The target is the Carbamoyltransferase Kae1-like domain-containing protein from Gammaproteobacteria.

Target sequence: MQRVARWRPFPLPGGERAAREPRRSALGLLYAAYGRDLGGEALDLRDGEQRTLLQALDRGVNTPLTGSVGRLFDAVAALLGLCQVMSFEGQAAQALQAAAERAPRQTPYPLELVHDGDGWLIDWRPMLTALLAERAAGRPVARIAARFHATVAAAVVEVAQRLHAGRVVLCGGCFQNRRLLGDTRAVLEDAGIAVWWPVRLPPGDGALACGQAAVVMARPGKTVQGPLAGVDGAN

Starting minibinder: KKISDSKFDKIYYKVMKKFYKKGKKPKKGEIKLFAEFFEFAEKKAEEYDEDEEDEFEEELEEFMKKLLKKR

Structure prediction before any mutation:
Amino acid sequence: MQRVARWRPFPLPGGERAAREPRRSALGLLYAAYGRDLGGEALDLRDGEQRTLLQALDRGVNTPLTGSVGRLFDAVAALLGLCQVMSFEGQAAQALQAAAERAPRQTPYPLELVHDGDGWLIDWRPMLTALLAERAAGRPVARIAARFHATVAAAVVEVAQRLHAGRVVLCGGCFQNRRLLGDTRAVLEDAGIAVWWPVRLPPGDGALACGQAAVVMARPGKTVQGPLAGVDGAN
Amino acid sequence: KKISDSKFDKIYYKVMKKFYKKGKKPKKGEIKLFAEFFEFAEKKAEEYDEDEEDEFEEELEEFMKKLLKKR
């Protein structure tokens, strides 16, 4: 299995704790895009805690990089005020899906795809700036959340098209999100690309066996791993 | 017949990308700048019909040029 695309990585201040605190993923995302001033964005973090995390980011201490779309969902959920700290796994993604379901299918935000010699890098930075600009201008959270889902779906299609794929298999825990699954199916079908997904995704251990999780972009005889390969928490 | 939401988004993001620098760190105040641009674009779209896309795009480009000159 060869990875053919990845999301631009961003740091997770506090490492494993960031996985339970979407606000920390948001901090890392903003830091990666804008630096210490965070583009002027405020986060739901106590001043002392934020100062400590910024110092850790400056020094690269306990701030591992992630390319996970799951952490990107966490960060966006926090930026939209939907989930700051999780009580259970997947809460941030569920909140973002619920918000998106109040809006119809949207056009995607802009992304940049850059080939870096190792594959396609999906640069979320134009999306982040557009998303935050629309939030600051008062666009409803439901529409922004829906557009974010559309953007992730568009990334899948764009990679598939650059690889000349005739077929994509959607795997992984992120596609338990019905809005993301629906959006991704729709744009693949609109592009004339055959799409498969598990009709029954086994929970727990079965999902682990099935969903080491590839977006399979096939020409006959090829299997490759698509842009959602970094979804570590899917199991 | 006014510009549809879909055409608005297409033109708005086309202009935004033209002034967004690939691979460079965003400048200070970039989110606020693009929020002002978005607000202007939404208001101006009300003045254009579906078949005046080029004129709408040109007005958005001129606004961004002026906005960036002040910064």

Every structure here is a model, and computation rather than measurement decides whether an edit helps binding, hurts it or leaves it alone.

We begin with K22->E, in the binder's loop, which ranks lower than the starting design, our template. The lysine packs against the target's E112 and forms a salt bridge with it, while the glutamate finds no lasting partner. Swapping an attraction for a like charge probably explains the loss.

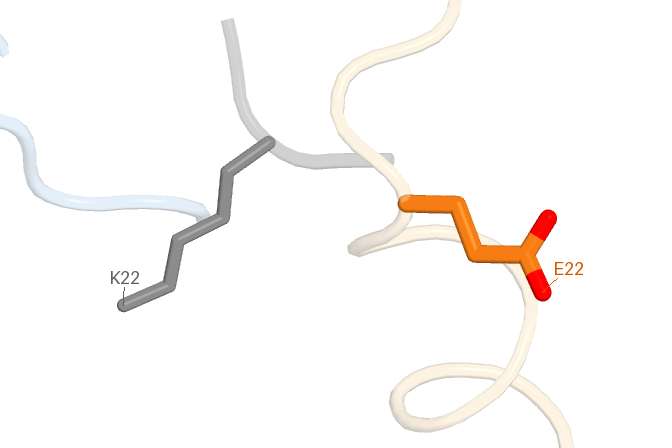
K22->E, with the old side chain in gray and the new in orange; target residues would be blue, but none is near enough to draw. Only one of the repeated predictions is pictured each time, with dashes for its possible hydrogen bonds; the text follows the consensus of the predictions, so the two can differ.

Next is Y12->I, in the first helix, and computed binding goes down sharply. The tyrosine only grazes the target's E134, yet with isoleucine the binder cannot be placed reliably. So light a contact hardly explains so large an effect.

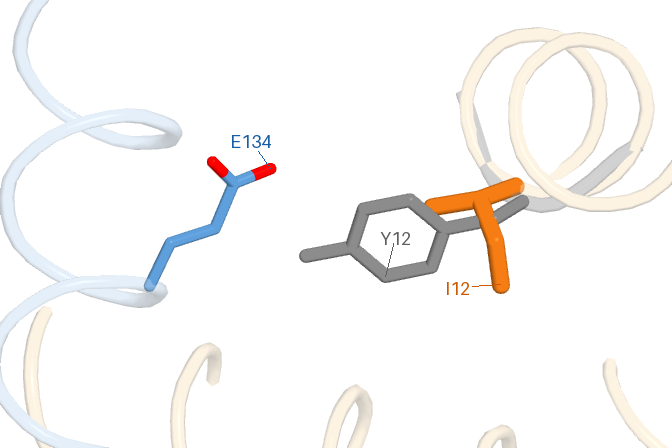
Y12->I laid onto the template's pose, beside target E134.

Round three tries D5->V, early in the same helix, and it underperforms in silico. Both side chains just brush the target's R143, so the contacts say little. Aspartate may offer a loose attraction to the arginine that valine cannot.

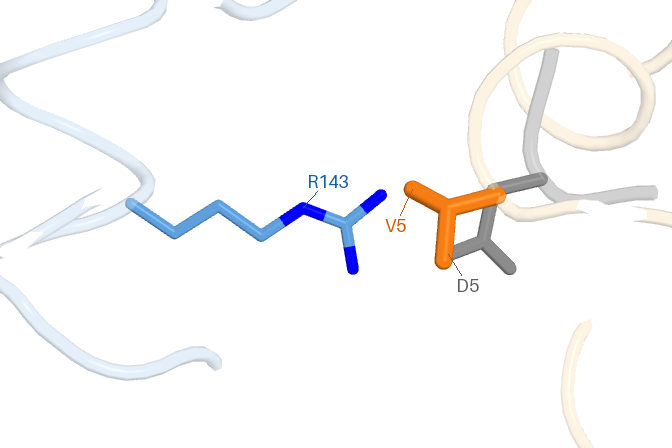
D5->V beside target R143.

Over in the second helix, F38->A ranks far lower. The phenylalanine lies against the target's E134, A137 and R139, and without it no dependable pose emerges. A methyl group presumably cannot replace a ring covering that much surface.

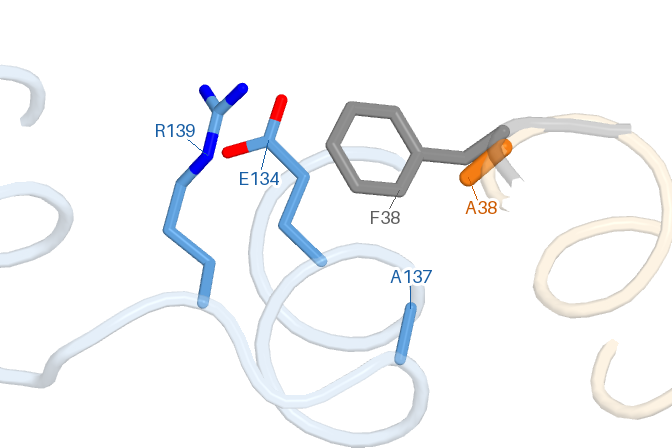
F38->A laid onto the template's pose, with target E134, A137 and R139.

With K24->Y, back in the loop, computed binding goes down. Neither residue keeps hold of the target, but the binder's nearby K22 stops packing on target E112. The harm may be indirect, through the shape of the loop.

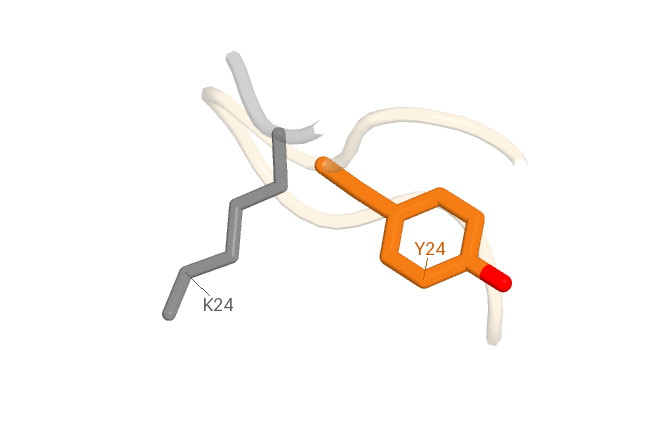
K24->Y, with no target residue near enough to draw.

Round six combines Y13->K/K25->R/K28->M/E30->Y and underperforms badly in silico. In the template, Y13 of the first helix rests on the target's Y109 and P110 and hydrogen-bonds to E134 and R147. The loop lysines and the second helix's E30 touch the target only lightly. The variant has no trustworthy pose. Putting lysine near an arginine and a nonpolar patch is a natural suspect, but we cannot separate the four edits.

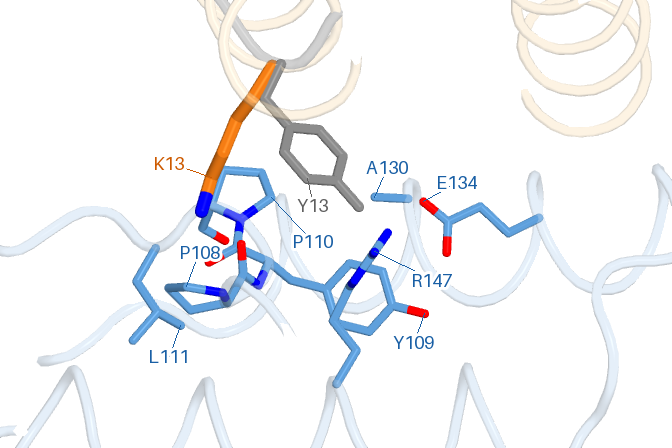
Y13->K laid onto the template's pose, with target residues including Y109, P110, E134 and R147.

Now take A35->L, in the second helix: computed binding goes down steeply. The alanine sits directly against the target's A133, and the leucine variant fails to settle into a clear pose. Two alanines let helices approach closely, so there is probably no room for more.

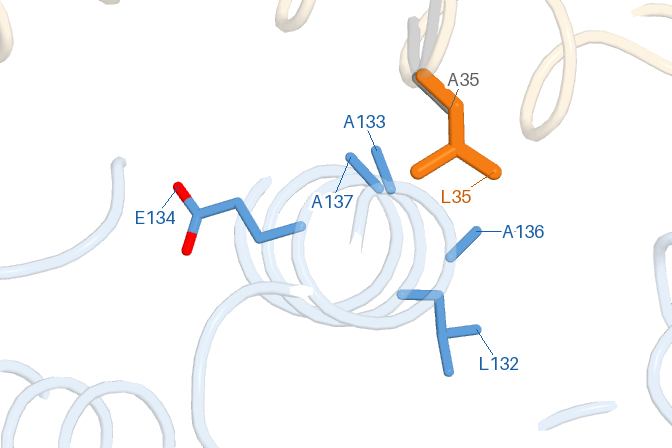
A35->L laid onto the template's pose, with target L132, A133, E134, A136 and A137.

The loop edit Y20->E ranks lower. Tyrosine packs on the target's P126, whereas glutamate merely skims P126 and T129. The binder's A35 picks up target A136, but its K17 and K22 lose their packing on target P110 and E112. A carboxylate seems a poor substitute for an aromatic face against proline.

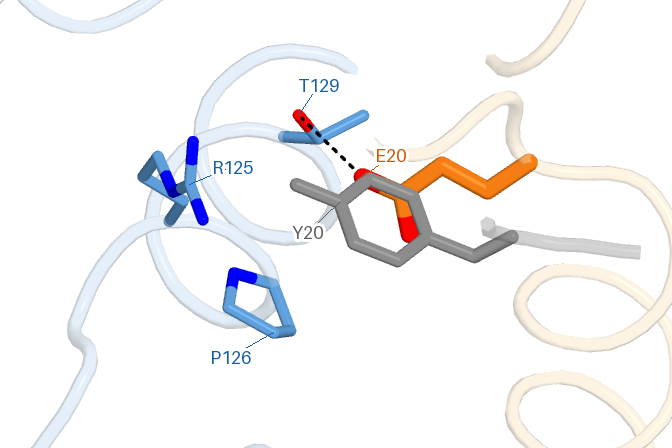
Y20->E with target R125, P126 and T129.

Round nine brings D9->L/K17->R/K28->R/E39->F, and the result ranks much lower. In the template's first helix, D9 hydrogen-bonds to target T107 and forms a salt bridge with R147, while K17 leans on target P110. The binder's K28 grazes target D37, and its E39, in the second helix, rests on target A137. The variant cannot be positioned with confidence. Leucine can make neither of the aspartate's polar bonds, though that is only one possible cause.

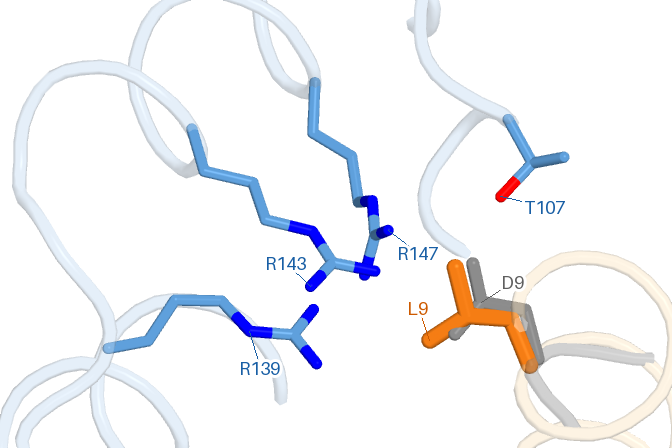
D9->L laid onto the template's pose, with target T107, R139, R143 and R147.

We return to the first helix with D5->Y, which underperforms in silico. The light touch on target R143 gives way to an uncertain pose. Valine and tyrosine differ in shape, but both remove the negative charge, which may be what matters here.

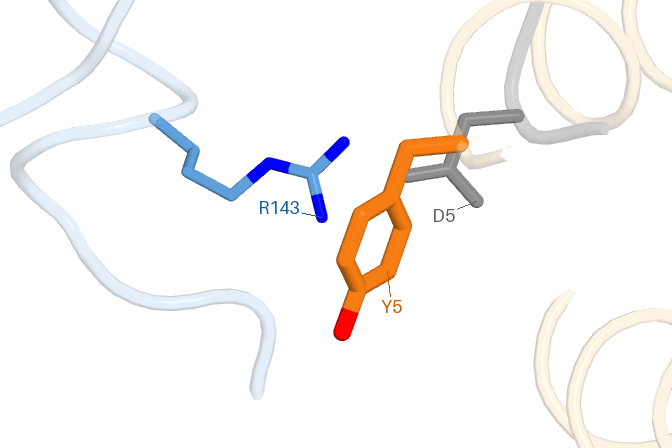
D5->Y beside target R143.

Further along that helix, M16->A ranks higher and becomes the template. Methionine packs on the target's T129 and A130, while alanine makes no lasting contact. Around it, the binder's D9 gains a salt bridge to target R139, and its Y20 reaches target P110 and T129. The hydrogen bonds from binder D9 to target T107 and binder Y13 to target R147 disappear, as does K17's packing on target P110. Removing bulk perhaps lets the binder seat itself better.

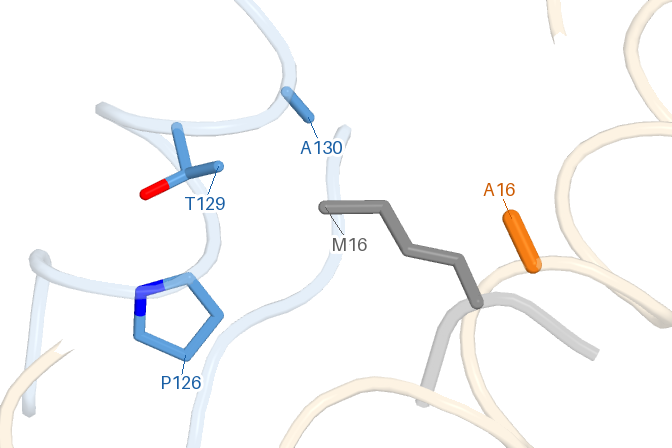
M16->A with target P126, T129 and A130.

On this template we try E30->I, in the second helix, and computed binding goes down. Isoleucine keeps glutamate's packing on the target's T129 and adds Y34. However, the binder's K25 comes off target A33, and its P26 off target R125. The cost in the loop may outweigh the local gain.

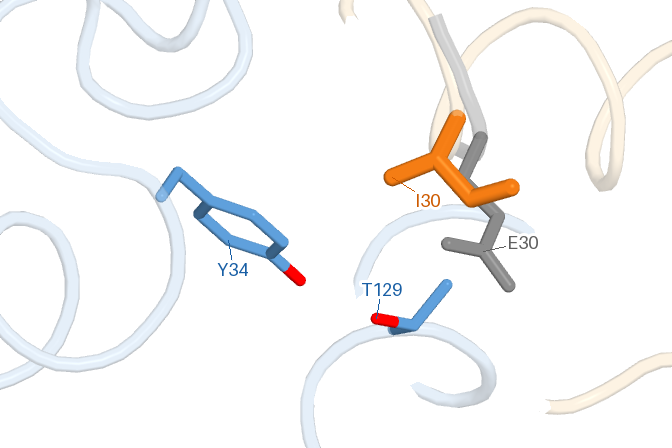
E30->I with target Y34 and T129.

Round thirteen, K24->Y/P26->N/I31->R/A35->K, underperforms by a wide margin in silico. In the template's loop, K24 brushes target R125, and P26 lies on target Y34 and R125. From the second helix, I31 nestles among the target's Y34, G39, E41 and L132, and A35 meets target A133. No reliable pose survives. Long charged side chains probably suit these snug sites poorly, although no single edit can be blamed.

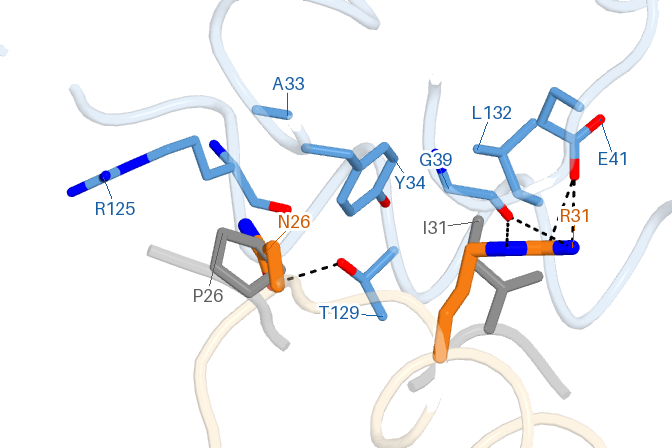
I31->R and P26->N, with target residues including Y34, G39, E41, R125 and L132.

Then comes S6->E/Y13->L/K17->F/K27->P, which outperforms the template in silico and replaces it. In the first helix, E6 packs on target T107, where serine had no regular partner. L13 keeps the tyrosine's packing on target Y109 and P110 but gives up A130, E134 and R147. F17 covers the target's P110 and P126, where lysine only skimmed P110. Position 27, in the loop, stays clear of the target.

Meanwhile, the binder's Y12 now packs on target E134 and takes over the hydrogen bond to it. Binder Y20 lets go of target P110 and T129, and binder K25 of target A33. An aromatic ring against two prolines is appealing chemistry, but the credit belongs to the whole set.

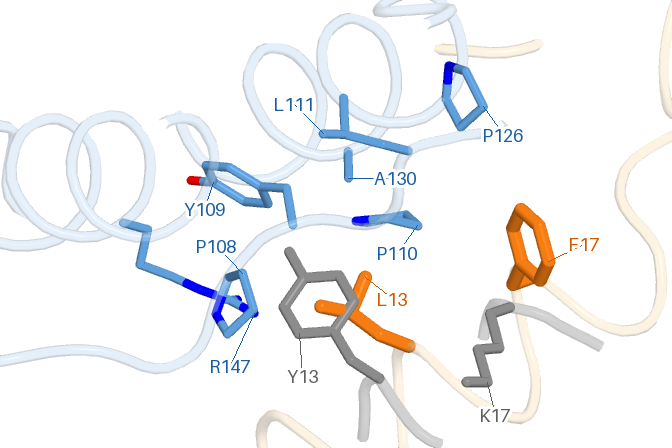
Y13->L and K17->F, with target residues including Y109, P110, P126, A130 and R147.

With Y20->F, in the loop, the design ranks lower. Only a hydroxyl is removed, yet the ring no longer stays on the target's P126, even as binder I31 and F34 gain packing around target A133. Since glutamate also fell short, this site may need both ring and hydroxyl, though no hydrogen bond is seen that would explain it.

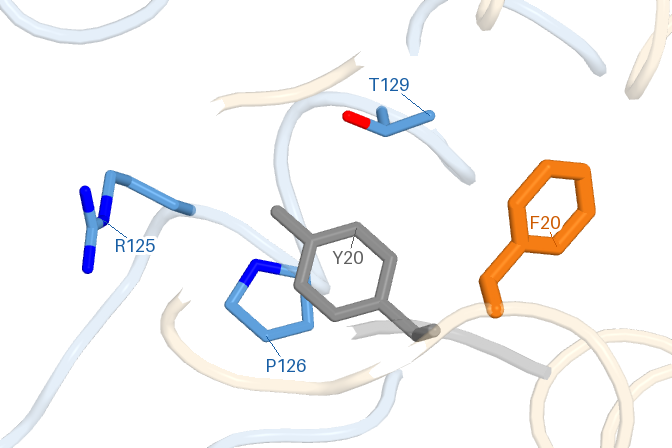
Y20->F with target R125, P126 and T129.

Computed binding goes down for K28->L, also in the loop. Lysine grazes the target's D37, and leucine just as lightly touches D37, G39 and G40. The first helix trades contacts, gaining target L111 but losing T107 and some packing on P110. Losing a positive charge near an aspartate may contribute.

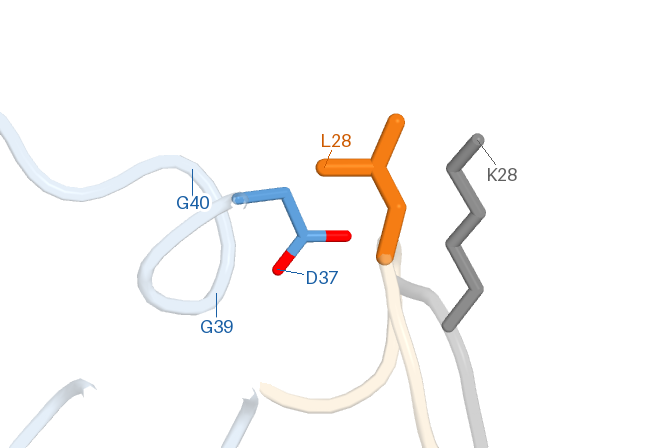
K28->L with target D37, G39 and G40.

In round seventeen we revisit E30->I, and it outperforms the template in silico, so we keep it. Isoleucine gives up glutamate's hydrogen bond to target T129 but still packs there. The backbone of binder G23 now hydrogen-bonds to the target's E112 and R125, while binder L13 leaves target P110. This same edit ranked lower before the four edits of round fourteen, so its value apparently depends on how the surrounding binder sits.

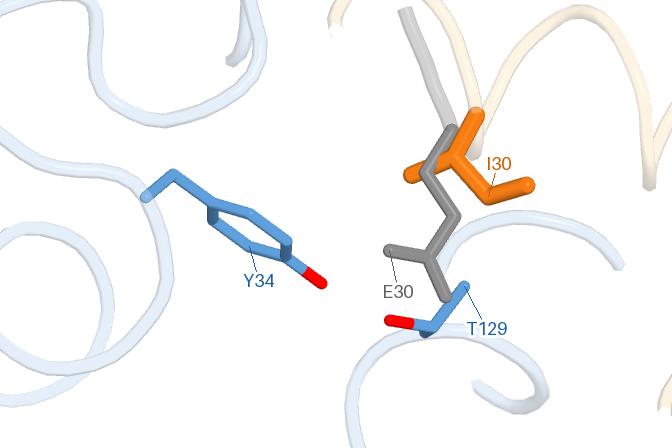
E30->I with target Y34 and T129.

The best design overall carries S6->E/Y13->L/M16->A/K17->F/K27->P/E30->I. It ranks far higher than the starting design, and its interface is predicted with confidence.

Final sequence: KKISDEKFDKIYLKVAFKFYKKGKKPPKGIIKLFAEFFEFAEKKAEEYDEDEEDEFEEELEEFMKKLLKKR

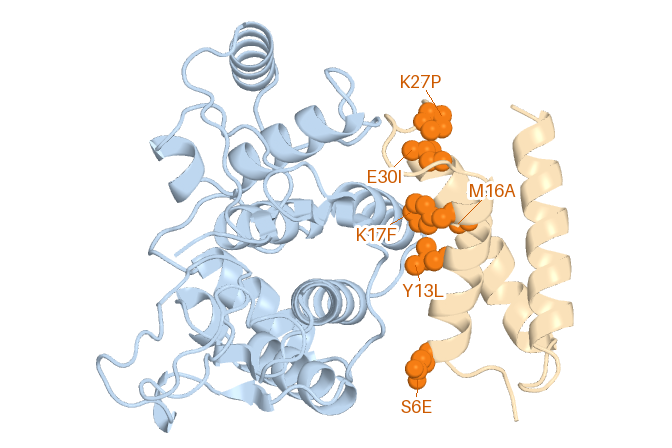
The final complex, with the target in pale blue, the binder in pale orange and the changed side chains as orange spheres.

So what does this target want? The predictions favor a largely nonpolar face on the binder's second helix, laid along the target helix from T129 to A137. That means an aromatic ring at binder position 38, a small side chain at 35, and I31 and F34 packing on target L132 and T129 respectively. Isoleucine at 30 helps only in the later setting.

On the binder's first helix, they favor alanine over methionine at 16 and tyrosine at 12, facing target E134. L13 and F17 are favored as part of a set, with F17 covering the target's two prolines. Acidic residues at 5 and 9 appear to suit the target's cluster of R139, R143 and R147. In the loop, the models prefer tyrosine at 20, lysine at 22 beside target E112, and the original lysines at 24 and 28.

They argue against adding bulk at 35, trimming 38, or placing a negative charge opposite target E112. They also caution against treating lightly touching residues as free to change, since edits at binder positions 5, 12, 24 and 28 all lower predicted binding.